Our target is flavodoxin, a small electron carrier from the red alga Chondrus crispus. The site is mostly loops, with two aromatic side chains and many acidic ones.

Here is the target: KIGIFFSTSTGNTTEVADFIGKTLGAKADAPIDVDDVTDPQALKDYDLLFLGAPTWNTGADTERSGTSWDEFLYDKLPEVDMKDLPVAIFGLGDAEGYPDNFCDAIEEIHDCFAKQGAKPVGFSNPDDYDYEESKSVRDGKFLGLPLDMVNDQIPMEKRVAGWVEAVVSETGV

And here is our starting minibinder, 77 residues long: GERRRRRRKREKKAQLLRRQIERAEAMKQQSQEQLAAVPDSNSGADEKERRRLRRIIKMSQLQIEYKQEKLREVLQQ

The two are predicted to dock like this:
């Protein structure tokens, strides 16, 4: 059973989360906005989590999404032992307008979940977009799936569908 | 040469930061206008929309402040 958890500012993250749910069909519950999560232990009801957030391009070390993730990661997530639960992270950015903070929220979510014992999966090619700097690149890989829906350089649906298929294959779920 | 290349890099970075600040200022103003237009009601939908807009306003202001600080650093190099 696959869970999809997201938060959004302008609606684009919701659109991606909905598309992931549609792609997975019966394998996934309907996407859940993190703002609506009252019991964080609900994250453990799944065999695989897709996690999604925009980036609010502040350049800050924390609170990078500008969404309910900013509270959830530090107030609720620490209550949850995620031991070995696979998590695949997607994030929205603007490679042209904010090339210096491209999808930085992905790293924050990655590190917070890994600290709780989750197993990050679904790393991607860091060279798919032209940007200058991202905190979400480590050891030659993006720590999840970056998406730029502002500049429309790469079609979202084909990119996301391919990634979802790869993550399901990677995890055997 | 090298001094001219560093000056050009600094000027490009400063220009990028100024554009980012301007966009954040516009987003803040737009969100303030939208917040003022949300009905004064206690419905769950209206309260969720007010919370969303207040967060955008807060994040836009933080972005302005962080990028202004970065801009000052760049101009002092």
């Amino acid at each position: 059973k696959i869970g999809i958890f997201f938060s959004t500012s302008t609606g684009n993250t919701t659109e991606v989360a909905d598309f992931i749910g549609k792609t997975l069909g019966a394998k996934a519950d309907a996407p859940i906005d993190v703002d609506d999560v009252t019991d964080p232990q609900a994250l453990k009801d799944y065999d695989l989590l897709f996690l999604g957030a925009p980036t609010w391009n502040t350049g800050a070390d924390t609170e990078r999404s500008g969404t309910s993730w900013d509270e959830f990661l530090y107030d609720k997530l620490p209550e949850v032992d995620m031991k070995d639960l696979p998590v695949a992270i997607f994030g929205l950015g603007d490679a042209e307008g904010y090339p210096d903070n491209f999808c930085d929220a992905i790293e924050e979510i990655h590190d917070c979940f890994a600290k709780q014992g989750a197993k990050p999966v679904g790393f991607s090619n860091p060279d798919d977009y032209d940007y200058e700097e991202s905190k979400s690149v480590r050891d030659g890989k993006f720590l999840g799936l970056p998406l730029d829906m502002v500049n429309d350089q790469i079609p979202m649906e084909k990119r996301v569908a391919g990634w979802v298929e790869a993550v399901v294959s990677e995890t055997g779920v | 040469g090298e001094r001219r290349r560093r000056r050009r890099k600094r000027e490009k970075k400063a220009q990028l930061l100024r554009r980012q600040i301007e966009r954040a200022e516009a987003m803040k103003q737009q969100s303030q206008e939208q917040l003022a237009a949300v009905p004064d009601s206690n419905s769950g939908a209206d309260e969720k929309e007010r919370r969303r807009l207040r967060r955008i306003i807060k994040m836009s202001q933080l972005q302005i402040e962080y990028k202004q600080e970065k801009l000052r650093e760049v101009l002092q190099q």

Binder helix 1 lies against the target loop around Y98. Helix 2 runs from the target's acidic D35 and D36 past its W56 and T58. Every structure and effect we discuss comes from a computer prediction, and none has been checked by experiment. Each mutant is built on, and compared with, the best binder so far, which we call the template.

## Mutant 1

We begin in helix 2 with R55L and S60Y, a pair predicted to be harmless, though no improvement. Leucine keeps the arginine's packing against target G66 and T67, but loses its hydrogen bond to the T67 backbone and its salt bridge to E71. Binder R51 picks up that salt bridge, which may compensate. The tyrosine finds no lasting partner. We keep the starting template.

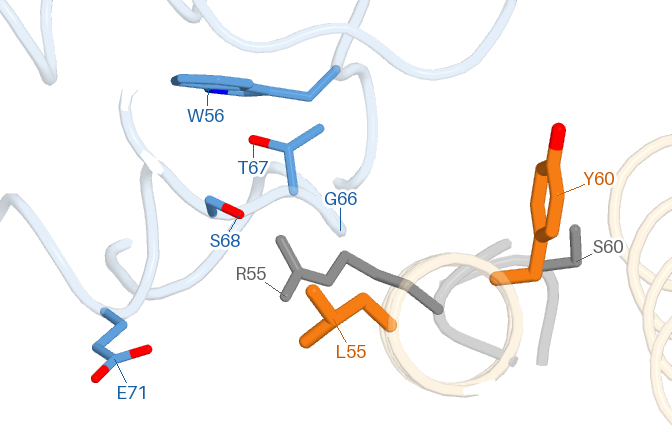
R55L and S60Y near target W56, G66, T67 and E71, with old side chains gray, new ones orange and target residues blue. Here and below, any dashes link polar atoms that lie close in one sampled model; some don't hold up in repeat predictions, and the text doesn't count them.

## Mutant 2

Next come R23D in helix 1 and L62A in helix 2, together predicted to be helpful. Position 23 gives up a salt bridge to target D94 and now only grazes Y98. The alanine settles against target T58, where leucine had no stable contact. Losing a salt bridge is hardly an obvious route to a gain, and we cannot separate the two mutations. Both enter the template.

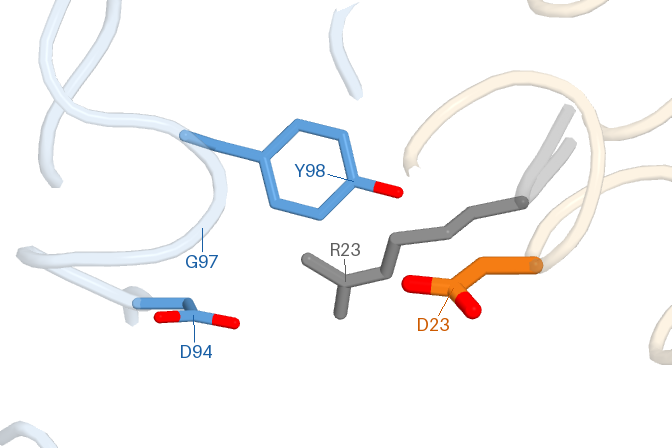
R23D beside target D94, G97 and Y98.

## Mutant 3

Combining I56M with K67R in helix 2 is predicted to be neutral. Isoleucine rested on target S9 and W56, whereas methionine only brushes S9 and G66. At 67, lysine hydrogen-bonded to target N57; arginine bonds to that residue's backbone and to N101, and leans on Y98. Gain and loss may cancel, and neither mutation is kept.

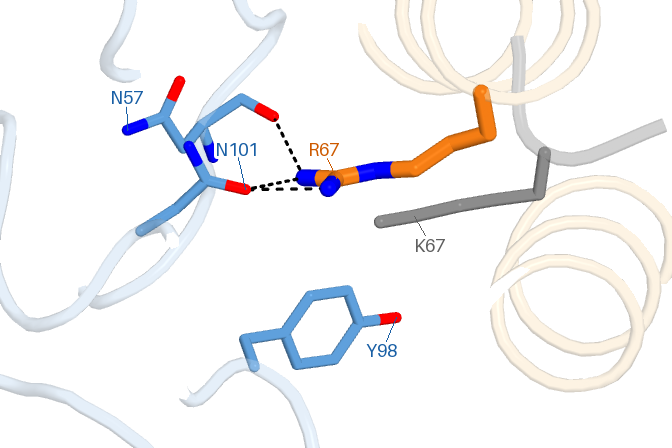
K67R with target N57, Y98 and N101.

## Mutant 4

Now two conservative mutations, R19K in helix 1 and I56L in helix 2. The prediction is that they are harmless, without being useful. Lysine drops the arginine's hydrogen bond to the target G97 backbone, and leucine holds target S9 but lets go of W56. Elsewhere, binder Q63 gains a bond to the target T58 backbone, perhaps offsetting this. The template stands.

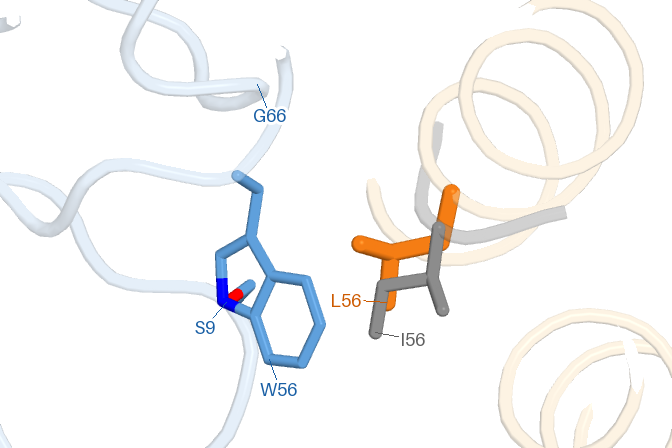
I56L near target S9, W56 and G66.

## Mutant 5

M59I, alone in the middle of helix 2, is predicted to be helpful. Methionine lay against target W56 and G66; the shorter, branched isoleucine lies against N57 and G66. One turn along, binder Q63 gains hydrogen bonds to target N57 and the T58 backbone, so the benefit may come from how the helix seats on this loop. We carry M59I forward.

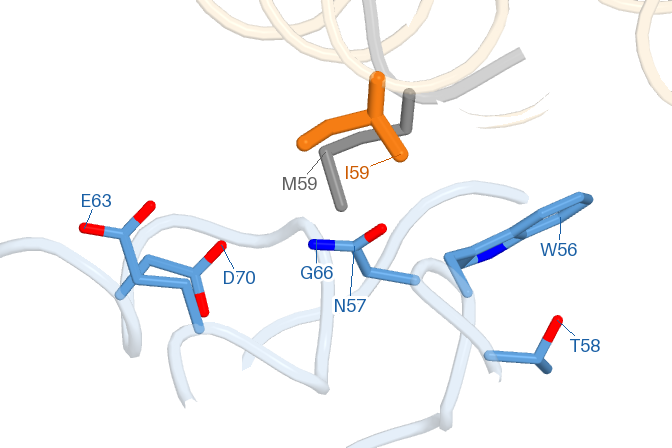
M59I among target W56, N57, T58 and G66.

## Mutant 6

Here I59M restores the methionine while K67S shortens a side chain further along helix 2, and the combination is predicted to be helpful. Binder M59 and I56 both regain target W56, and binder R55 adds a salt bridge to target D35. Serine loses the lysine's hydrogen bond to target T58 and makes no regular contact.

This new template differs from mutant 2 only by K67S. The serine therefore earns the advance over that design, presumably by an indirect route.

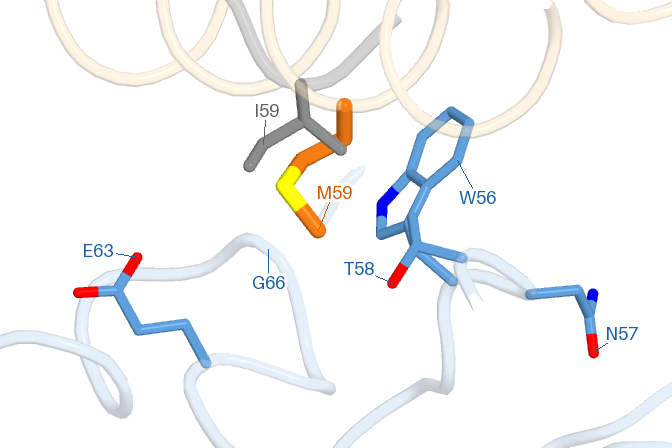
I59M among target W56, N57, T58 and G66.

## Mutant 7

With I56M and K70Q, both in helix 2, the predicted effect is neutral. Methionine keeps the isoleucine's contact with target S9 but misses W56, which binder S60 now touches. Position 70 stays clear of the target as either residue. We adopt neither mutation.

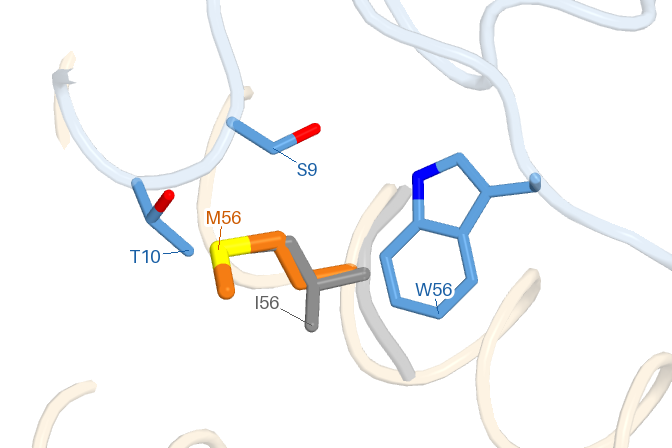
I56M facing target S9, T10 and W56.

## Mutant 8

Pairing I56M with A62L, which returns the original leucine to helix 2, is predicted to be helpful. This time methionine reaches both target S9 and W56, as isoleucine did, and leucine takes over alanine's contact with target T58. Binder M27 also returns to target W56.

The partners at 56 and 62 are unchanged, so the longer side chains may simply fill the space better. The earlier neutral pairs containing I56M make it tempting to credit the leucine, but no mutant isolates it. Both join the template.

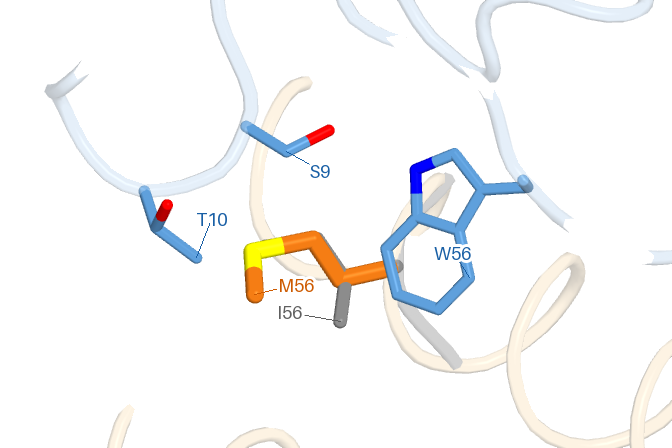
I56M alongside target S9, T10 and W56.

## Mutant 9

Staying in helix 2, we try K48E with M56L, and this is predicted to be harmful. Lysine formed salt bridges with target D33 and D36; glutamate instead puts a negative charge near D35, and binder R51 loses its bridge to that aspartate. Leucine retains target W56 but loses S9. Repulsion at the acidic patch is a plausible cause, although M56L may contribute. The template is unchanged.

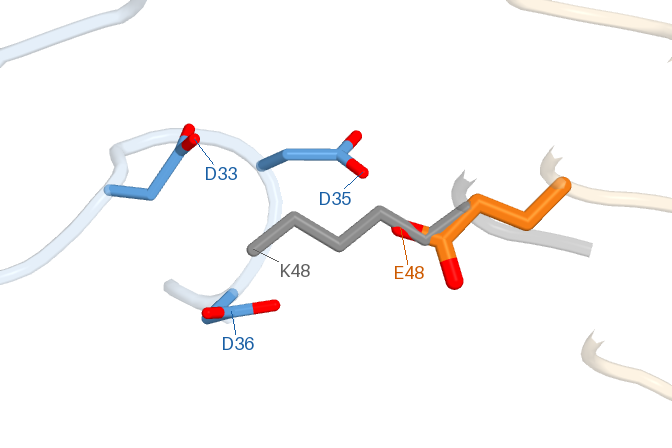
K48E at target D33, D35 and D36.

## Mutant 10

K48Y and R55D replace two positive charges on helix 2, a change predicted to be harmful. Tyrosine hydrogen-bonds to target D33 and rests on D33 and D35, but cannot reproduce lysine's salt bridges. Aspartate forfeits arginine's bridges to target D35 and E71, along with nearly all its packing on G66 through S68. A poorer charge match probably matters, and we discard both.

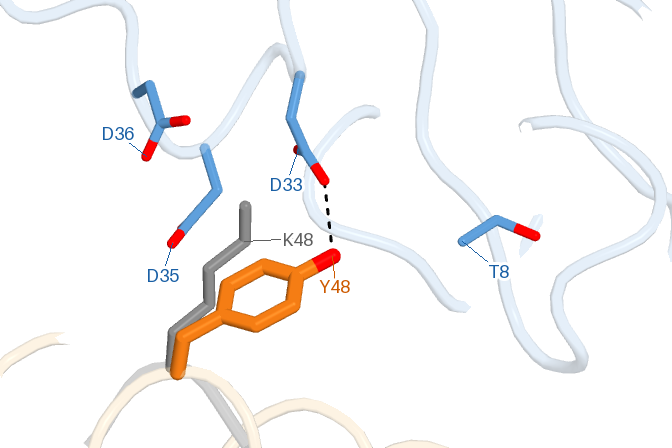
K48Y with target T8, D33, D35 and D36.

## Mutant 11

What about R54N and E69R? They are predicted to be harmless, with no advantage. Neither helix 2 position engages the target consistently, before or after, which suggests that a charge matters mainly when it has a partner nearby. We stay with the template.

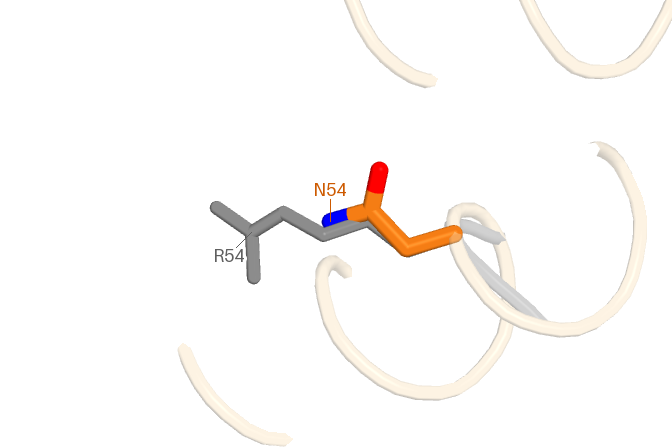
R54N, with no target residue close enough to be drawn.

## Mutant 12

A single mutation in helix 2, S60V, is predicted to be severely harmful. Serine only skimmed target W56, and valine makes no persistent contact. Yet binder L16, M27 and K48 lose their packing on target G97, W56 and D35, respectively, and binder K58 comes near the like-charged target R64.

The contacts at 60 do not explain so large an effect. Perhaps a branched side chain here shifts the helices; bulk alone seems insufficient, since tyrosine was tolerated in mutant 1, albeit in another background. Serine stays.

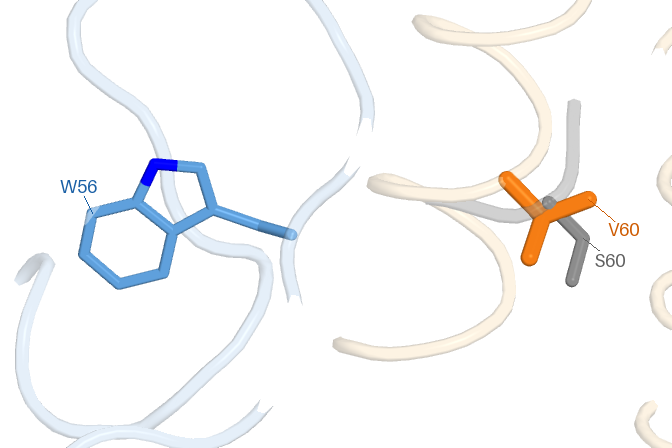
S60V next to target W56.

## Mutant 13

For R55Y with L62Q, again in helix 2, the prediction is neutral. Tyrosine loses arginine's salt bridges to target D35 and E71, but still covers G66, T67 and S68 and hydrogen-bonds to the T67 backbone. Glutamine sits on target T58 as leucine did. Taken with mutants 1 and 10, this suggests that covering the target's surface matters more at 55 than positive charge. The template remains.

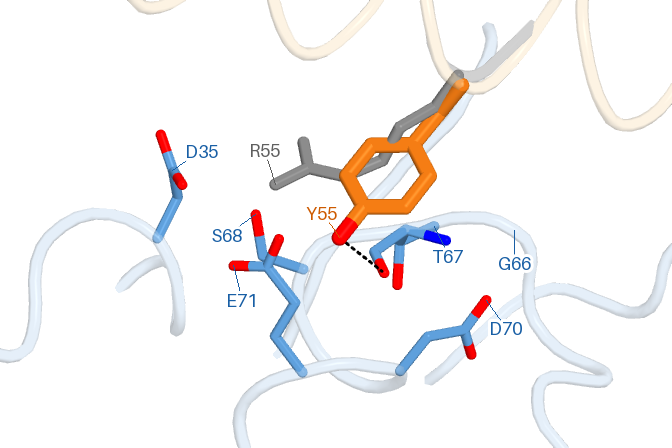
R55Y against target D35, G66, T67, S68 and E71.

## Mutant 14

E47A and R52Y, early in helix 2, are together predicted to be harmful. Position 47 has no settled target partner either way, and tyrosine preserves arginine's hydrogen bond to the target S9 backbone. Elsewhere, binder M27 leaves target W56, and binder K48 trades its salt bridge with target D33 for one with D35. These contacts give no clear explanation, and we keep neither mutation.

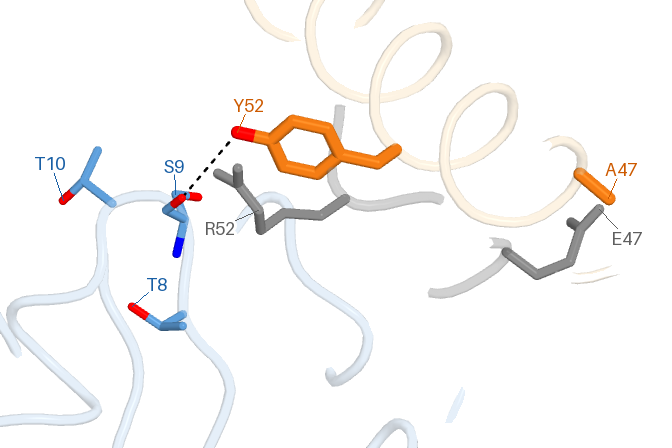
R52Y and E47A, shown with target T8, S9 and T10.

## The overall best and its lessons

Our best design is mutant 8: GERRRRRRKREKKAQLLRRQIEDAEAMKQQSQEQLAAVPDSNSGADEKERRRLRRMIKMSQLQIEYSQEKLREVLQQ

It carries R23D, I56M and K67S, and its predicted interface is far better than the one we started with.

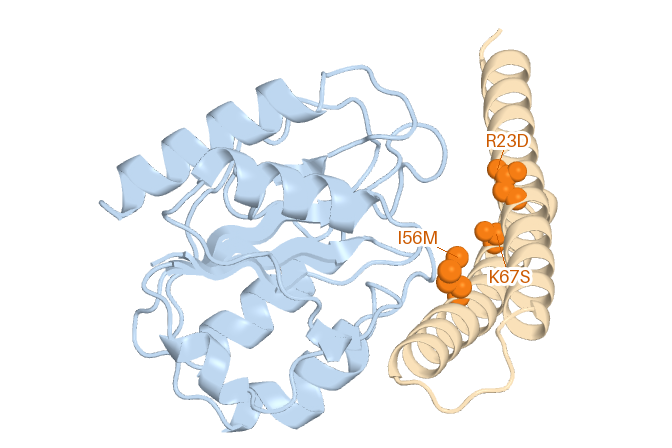
The final complex, with the target pale blue, the binder pale orange and the side chains changed by R23D, I56M and K67S as orange spheres.

So what does this flavodoxin want? The predictions favor positive side chains facing its acids, notably binder K48 and R51 at target D33, D35 and D36. At binder 55 they favor a side chain that covers target G66 and T67, with arginine adding salt bridges.

They also favor hydrophobic packing, from binder M27, M56 and M59 around target W56, and from binder L62 and Y66 on target T58, though glutamine appears tolerated at 62. Hydrogen-bond donors complete the modelled interface: binder Q20, R52 and Q63 reach the target backbone at G97, S9 and N57, respectively. Small serines suit binder positions 60 and 67.

The predictions argue most strongly against valine at binder 60. With less certainty, because these mutations came in pairs, they also argue against acidic residues at 48 or 55, and against combining E47A with R52Y.